# Designing a small binder for an ACT domain

A glycine lies midway along a strand of the target, an ACT domain-containing protein from Bacteria candidate phyla, leaving room where a side chain would stand. Our binder is a 66-residue miniprotein. Every structure and binding outcome here is computed, not measured.

Target: MKEFRLSLPHRPSELANVAEALARKGVNLKSVAGLSEGNKATIALVGHDVNALRQALQEARIRFEEVELLTVEMEDQPGQLADLAAKLSNAGVNLTSLYVLGKEGGKVQLGLTTDQVPKAKKALGQ

Starting binder: SKSKLTLAEILLLAVEAAEEKGFYDENGRIIWQFTFDDDGKTVFAKVTFFKKDGSTDVIVLKSEKN

In silico complex, binder last:
Amino acid sequence: MKEFRLSLPHRPSELANVAEALARKGVNLKSVAGLSEGNKATIALVGHDVNALRQALQEARIRFEEVELLTVEMEDQPGQLADLAAKLSNAGVNLTSLYVLGKEGGKVQLGLTTDQVPKAKKALGQ
Amino acid sequence: SKSKLTLAEILLLAVEAAEEKGFYDENGRIIWQFTFDDDGKTVFAKVTFFKKDGSTDVIVLKSEKN
């Protein structure tokens, strides 16, 4: 799975332009996560169709980075996130991001990014 | 139907709502995220504004998951 990472100026026109381009092209987004602070915004986009999302961003001339996104499914219950954090910490894995991708049947799907992908996959049994 | 919006369309509406409410003031943080109902069929674009005075304001817009 891929995270499409956008670095934008912290202005409403910048994110609106992205959202409008994606809406106009009918891109099927799976998730969005982001932070705007100071003069910058970092936005993470996840699409159901990686090629469609890539093409839409390219055609709209929006700059992006593609980052490998690891996925974990867990019960939506107390302690599950702490168990994940402990597993990764014990393996020496540092996360760069962590966010929800979806929820179904009492389970939550999380996406995570790291610069230690092989180590993270091993720690997750993937 | 006009009640069925794509997630990209609801994101655009969320940005417009955040602009109208003044979330783009220099002294705050904005968090953009999708959230989901218990059955996972409804996605919400949630925009949280953390003001400098320590208070928060929140916008939530709804979309159906395909």

That glycine is G34. The binder's first strand pairs with the target's V32, G34 and S36, while its helix lies against the target's helix from P12 to A23. Every edit is to the binder, and each trial builds on, and is compared with, the best design so far.

## Trial 1: R29K and F34L

Suppose R29K and F34L were present. Would predicted binding be poorer?

Result: No, far better, and both edits carry forward. On the binder's strand, K29 keeps arginine's contacts with target L35 and E37. L34 still pairs with target V32 and exchanges packing against S31 for a backbone hydrogen bond. Binder T35 gains hydrogen bonds to the backbones of target K30 and L101, though binder L12 and F36 lose some contacts. The smaller leucine may let the strands settle together, but neither edit is tested alone.

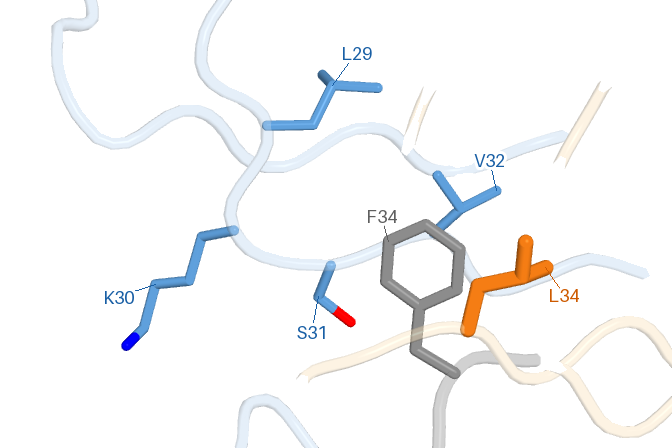
F34L beside target L29, K30, S31 and V32, with the old side chain gray, the new one orange and target residues blue. In every panel, a dashed line is a polar contact in that particular model; the discussion ignores those that don't recur across predictions.

## Trial 2: F36V

True or false: with F36V, predicted binding weakens.

Result: False; it improves greatly, and V36 stays. The phenylalanine only grazes target L29, K30, H48 and K103, and valine just brushes K30, G102 and K103. Binder T35 trades its new hydrogen bonds for contact with target V100, and binder L7 shifts from target V32 to S31. Perhaps a compact, strand-favoring residue fits better than a ring with little to hold.

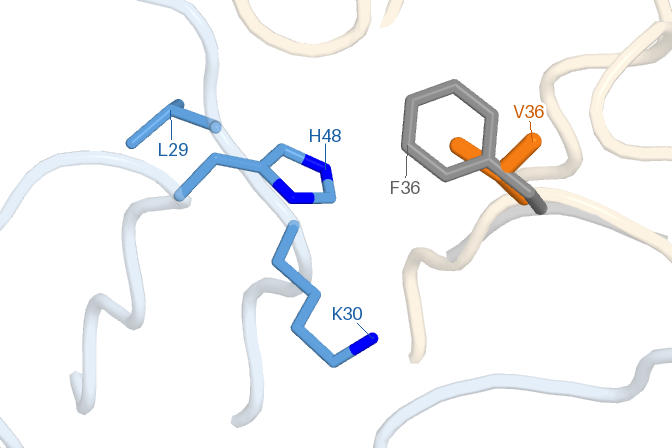
F36V near target L29, K30 and H48.

## Trial 3: L11W and V15I

Is the variant with L11W and V15I predicted to be worse at binding?

Result: Yes, far worse. In the binder's helix, L11 touches target L15, A19 and V32. Tryptophan leaves L15 and reaches V18, I43 and L45, while I15 keeps valine's partners. Both edits add bulk, so crowding is plausible.

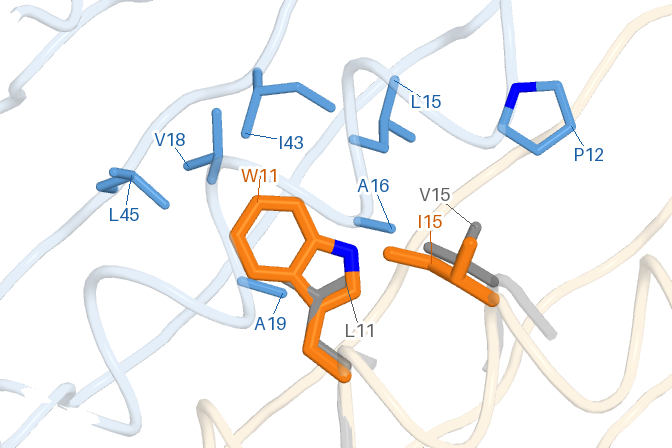
L11W and V15I among target P12, L15, A16, V18, A19, I43 and L45.

## Trial 4: L11W and I30L

Are L11W and I30L likely to reinforce the modelled interaction?

Result: No, they likely undermine it badly. W11 reaches the same residues as before. On the binder's strand, L30 keeps the backbone bond to target S36 and adds contact with H10. Touching more of the target need not mean fitting it better.

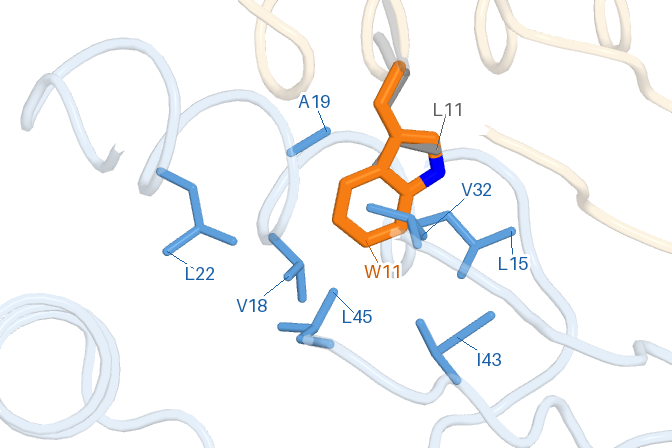
L11W amid target L15, V18, A19, L22, V32, I43 and L45.

## Trial 5: L11W

Suppose L11W came alone. Would we expect a poorer binder?

Result: Yes, a much poorer one. Tryptophan again gives up target L15 for V18, I43 and L45, and this edit suffices for a large loss. The groove between the target's helix and sheet is hydrophobic but seems sized for leucine.

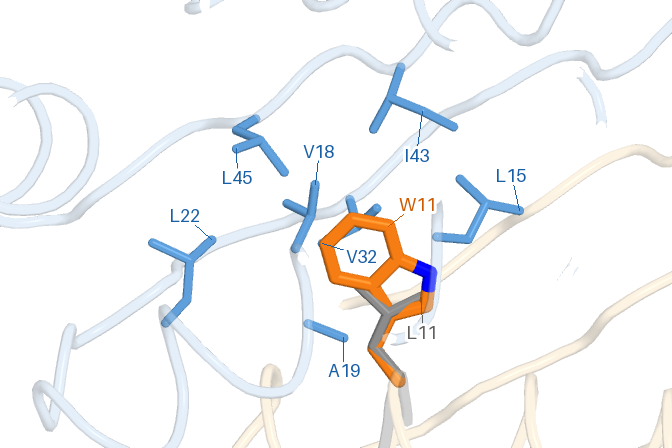
L11W with target L15, V18, A19, L22, V32, I43 and L45.

## Trial 6: L7E and V36F

True or false: with L7E and V36F, predicted binding falls.

Result: True, and steeply. Binder L7, in the helix, rests against target L29, K30 and S31; the variant has no reliable placement to inspect. Burying a charge there could be costly, but the phenylalanine removed in trial 2 also returns, so the causes are entangled.

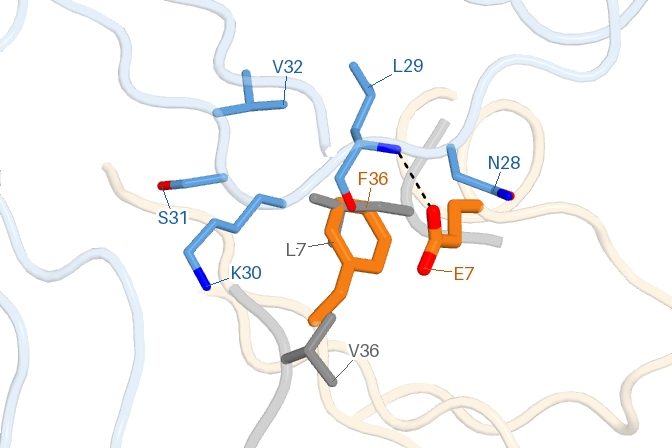
L7E and V36F near target N28, L29, K30, S31 and V32.

## Trial 7: L7I

Is the L7I variant a worse binder in the prediction?

Result: Yes, much worse, and its position on the target is uncertain. Isoleucine is just as hydrophobic but branches next to the backbone. Leucine's shape may be what suits the surface from target L29 to S31.

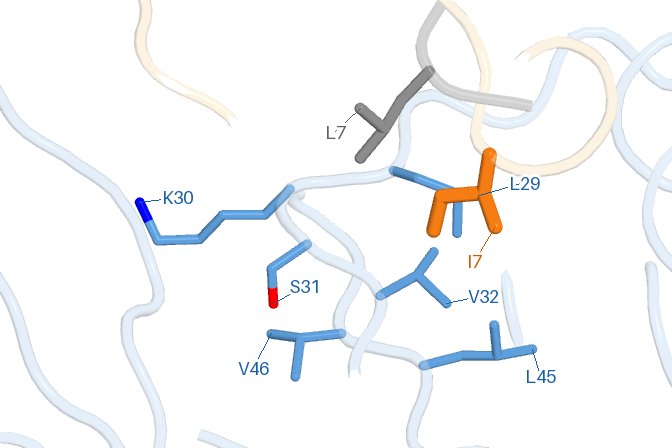
L7I, overlaid on the earlier design's pose, with target L29, K30, S31, V32, L45 and V46.

## Trial 8: Y24F

Is Y24F likely to strengthen the computed interaction?

Result: No, it likely weakens it. In this binder loop, either ring contacts target H10, R11 and P12, so the contacts do not explain the loss. Tyrosine's hydroxyl may suit these partly polar surroundings.

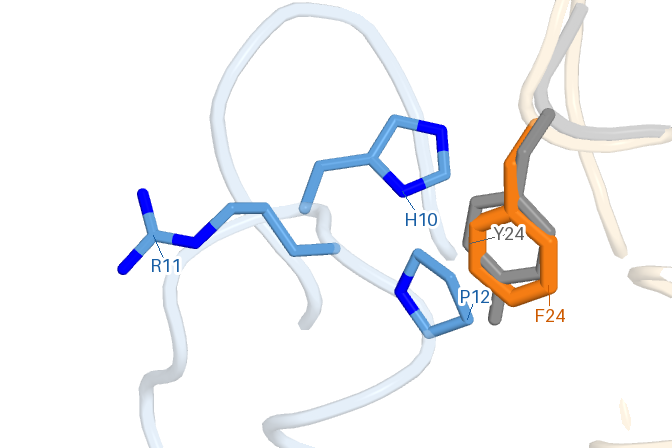
Y24F against target H10, R11 and P12.

## Trial 9: V15I and E26P

Suppose we make V15I and E26P. Would predicted binding suffer?

Result: Yes, severely. I15 keeps target L15 and A16 but loses P12. Proline replaces a loop glutamate with no steady partner and only skims target H10 and G38. Binder L11, Y24 and I31 also lose contacts, suggesting a shift that either edit could cause.

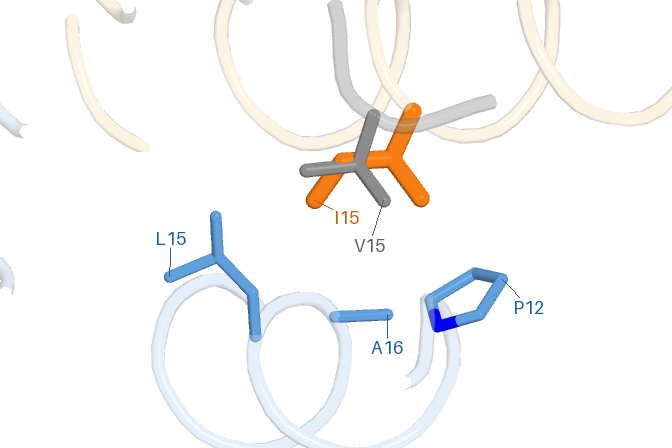
V15I beside target P12, L15 and A16.

## Trial 10: S3E and V15I

True or false: S3E with V15I lowers expected binding.

Result: True, by a wide margin, and the complex cannot be modelled with confidence. Binder S3 is a loop residue without lasting target contact, whereas V15 nestles against target P12, L15 and A16. That makes V15I the likelier cause, though this pair cannot prove it.

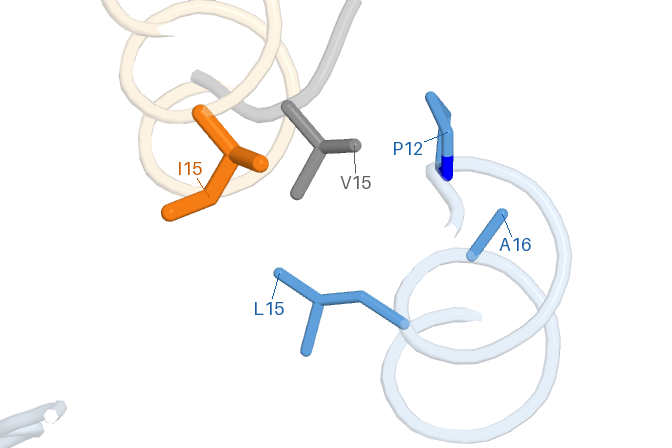
V15I near target P12, L15 and A16.

## Trial 11: V15I

Is V15I alone predicted to bind worse?

Result: Yes, far worse, with no dependable binding arrangement. One extra carbon is enough. Valine's niche at target P12, L15 and A16 appears tight, which could also account for the losses in earlier pairs containing V15I.

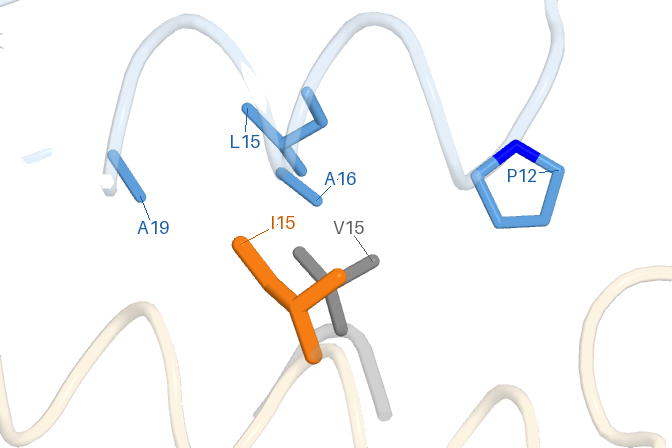
V15I with target P12, L15, A16 and A19.

## Trial 12: I30L

Should we expect I30L to reinforce the interaction?

Result: No, it is predicted to undermine it greatly, leaving the binder's placement in doubt. Binder I30 lies against target S36 and bonds to its backbone. Isoleucine favors strands more than leucine does, which may help hold that pairing.

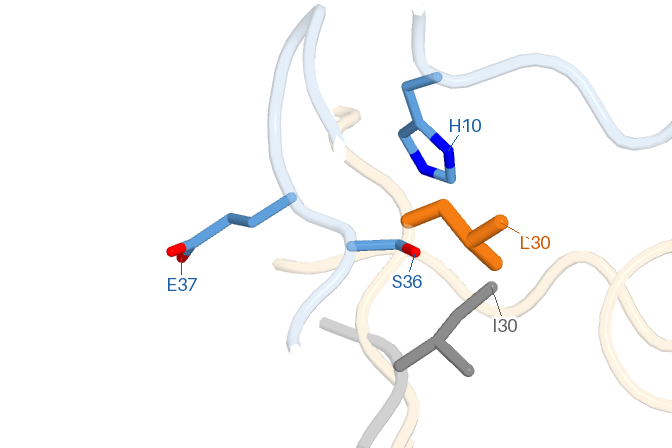
I30L, superimposed on the earlier design's pose, with target H10, S36 and E37.

## Trial 13: W32L

Suppose W32L were present. Would the modelled binding be poorer?

Result: Yes, far poorer, with no trustworthy model of the complex. Binder W32 covers target L15 and G34, pairs with G34's backbone and hydrogen-bonds to S36. Leucine has no side-chain donor and probably underfills the room the glycine leaves.

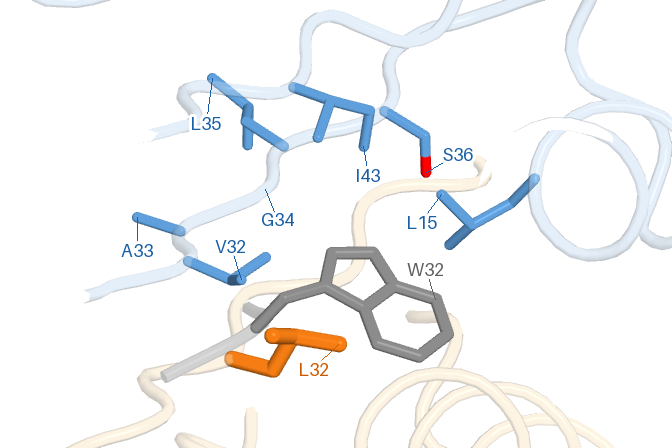
W32L over target L15, V32, A33, G34, L35, S36 and I43.

## Trial 14: V15I and Y24F

True or false: together, V15I and Y24F reduce predicted binding.

Result: True, sharply. I15 loses target A16, F24 retains only H10, and binder L11 leaves target L15 and V32. Each edit is unfavorable alone, and together they appear to loosen both helix and loop.

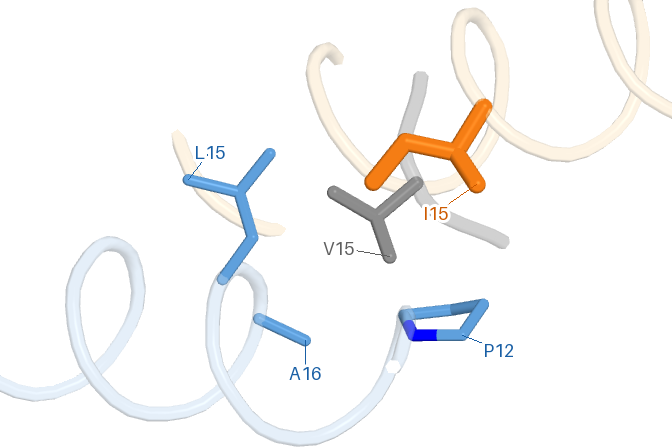
V15I next to target P12, L15 and A16.

## Trial 15: L34M

Is the L34M variant expected to bind worse?

Result: Yes, much worse, and no clear docking emerges. Binder L34 meets target V32 through both backbone and side chain. Since the starting design has phenylalanine here, leucine is not the only residue that docks, but flexible methionine may brace the pairing less well.

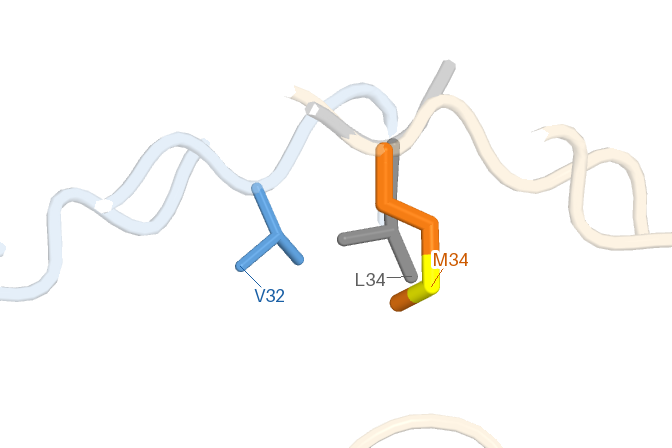
L34M beside target V32.

## Trial 16: E19Y and T35S

Are E19Y and T35S likely to reinforce predicted binding?

Result: No, they likely weaken it greatly, and the new contacts are too uncertain to read. Binder E19, in the helix, touches target P12, while T35, on the strand, touches V100 and G102. Tyrosine adds bulk and serine removes a methyl group; either could matter.

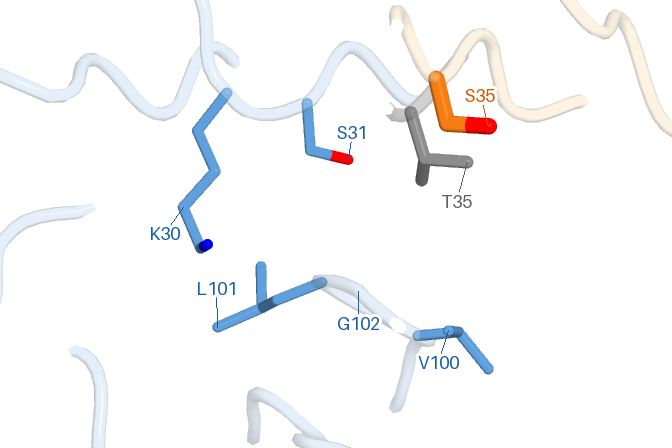
T35S near target K30, S31, V100, L101 and G102.

## Trial 17: Y24F and I30L

Suppose Y24F and I30L were combined. Would we predict a poorer binder?

Result: Yes, a far poorer one, without a settled position on the target. The edits alter neighboring holds on target H10 to P12 and on S36. Each is unfavorable alone, and neither rescues the other.

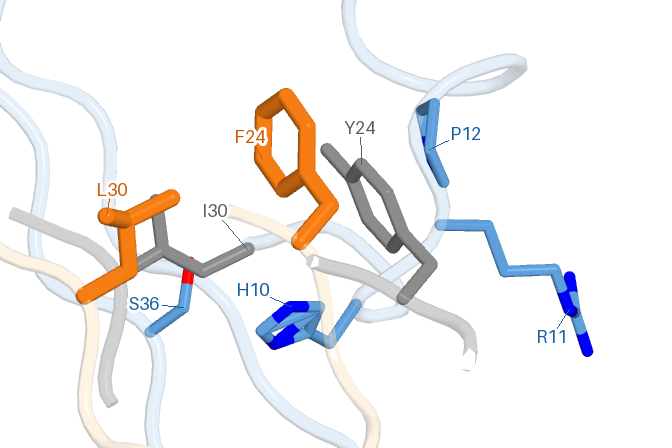
I30L and Y24F with target H10, R11, P12 and S36.

## Trial 18: Q33V

True or false: Q33V weakens computed binding.

Result: True, markedly, and the binder cannot be placed reliably. Binder Q33 makes only glancing contact with target V32, and valine usually suits strands. The contacts offer no explanation.

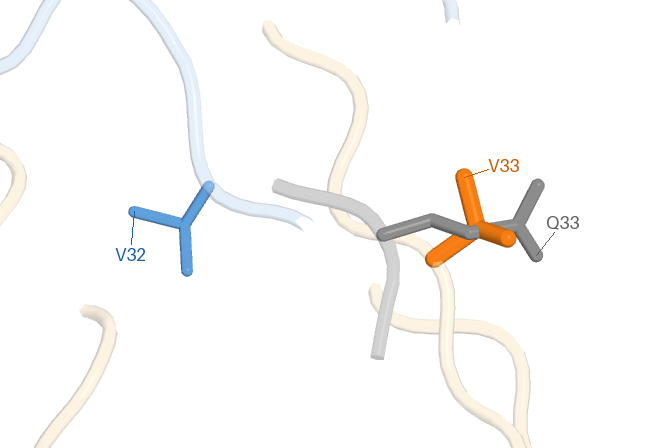
Q33V near target V32.

## What this target wants

The best design is that of trial 2, carrying R29K, F34L and F36V. It is predicted to bind far better than the start, with a confidently modelled interface.

Final binder: SKSKLTLAEILLLAVEAAEEKGFYDENGKIIWQLTVDDDGKTVFAKVTFFKKDGSTDVIVLKSEKN

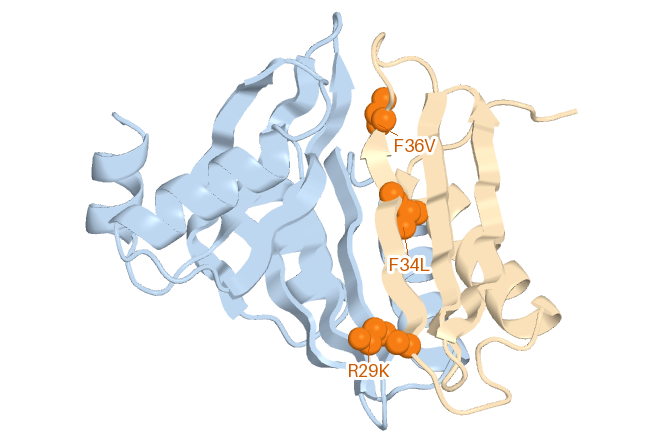
The final complex, with the target pale blue, the binder pale orange and side chains that differ from the start as orange spheres.

The predictions favor a binder strand whose I30, W32 and L34 pair with target S36, G34 and V32. They prefer isoleucine at 30, a large hydrogen-bonding ring at 32, leucine over methionine at 34 and compact valine at 36. Binder K29 lies against target L35 and E37, and T35 and D38 reach the stretch from target V100 to K103, though their separate contributions are untested.

On the binder's helix, the predictions favor closely fitted hydrophobic residues: leucine at 7 against target L29 to S31, leucine at 11 in the groove, and valine at 15 against P12, L15 and A16. In the loop they favor tyrosine at 24, beside target H10 to P12.

They argue against extra bulk at binder positions 11, 15 and 36, shrinking W32, and replacing Q33 with valine. Even exchanging leucine and isoleucine at 7 or 30 carries a large predicted cost, so shape appears to matter as much as hydrophobicity.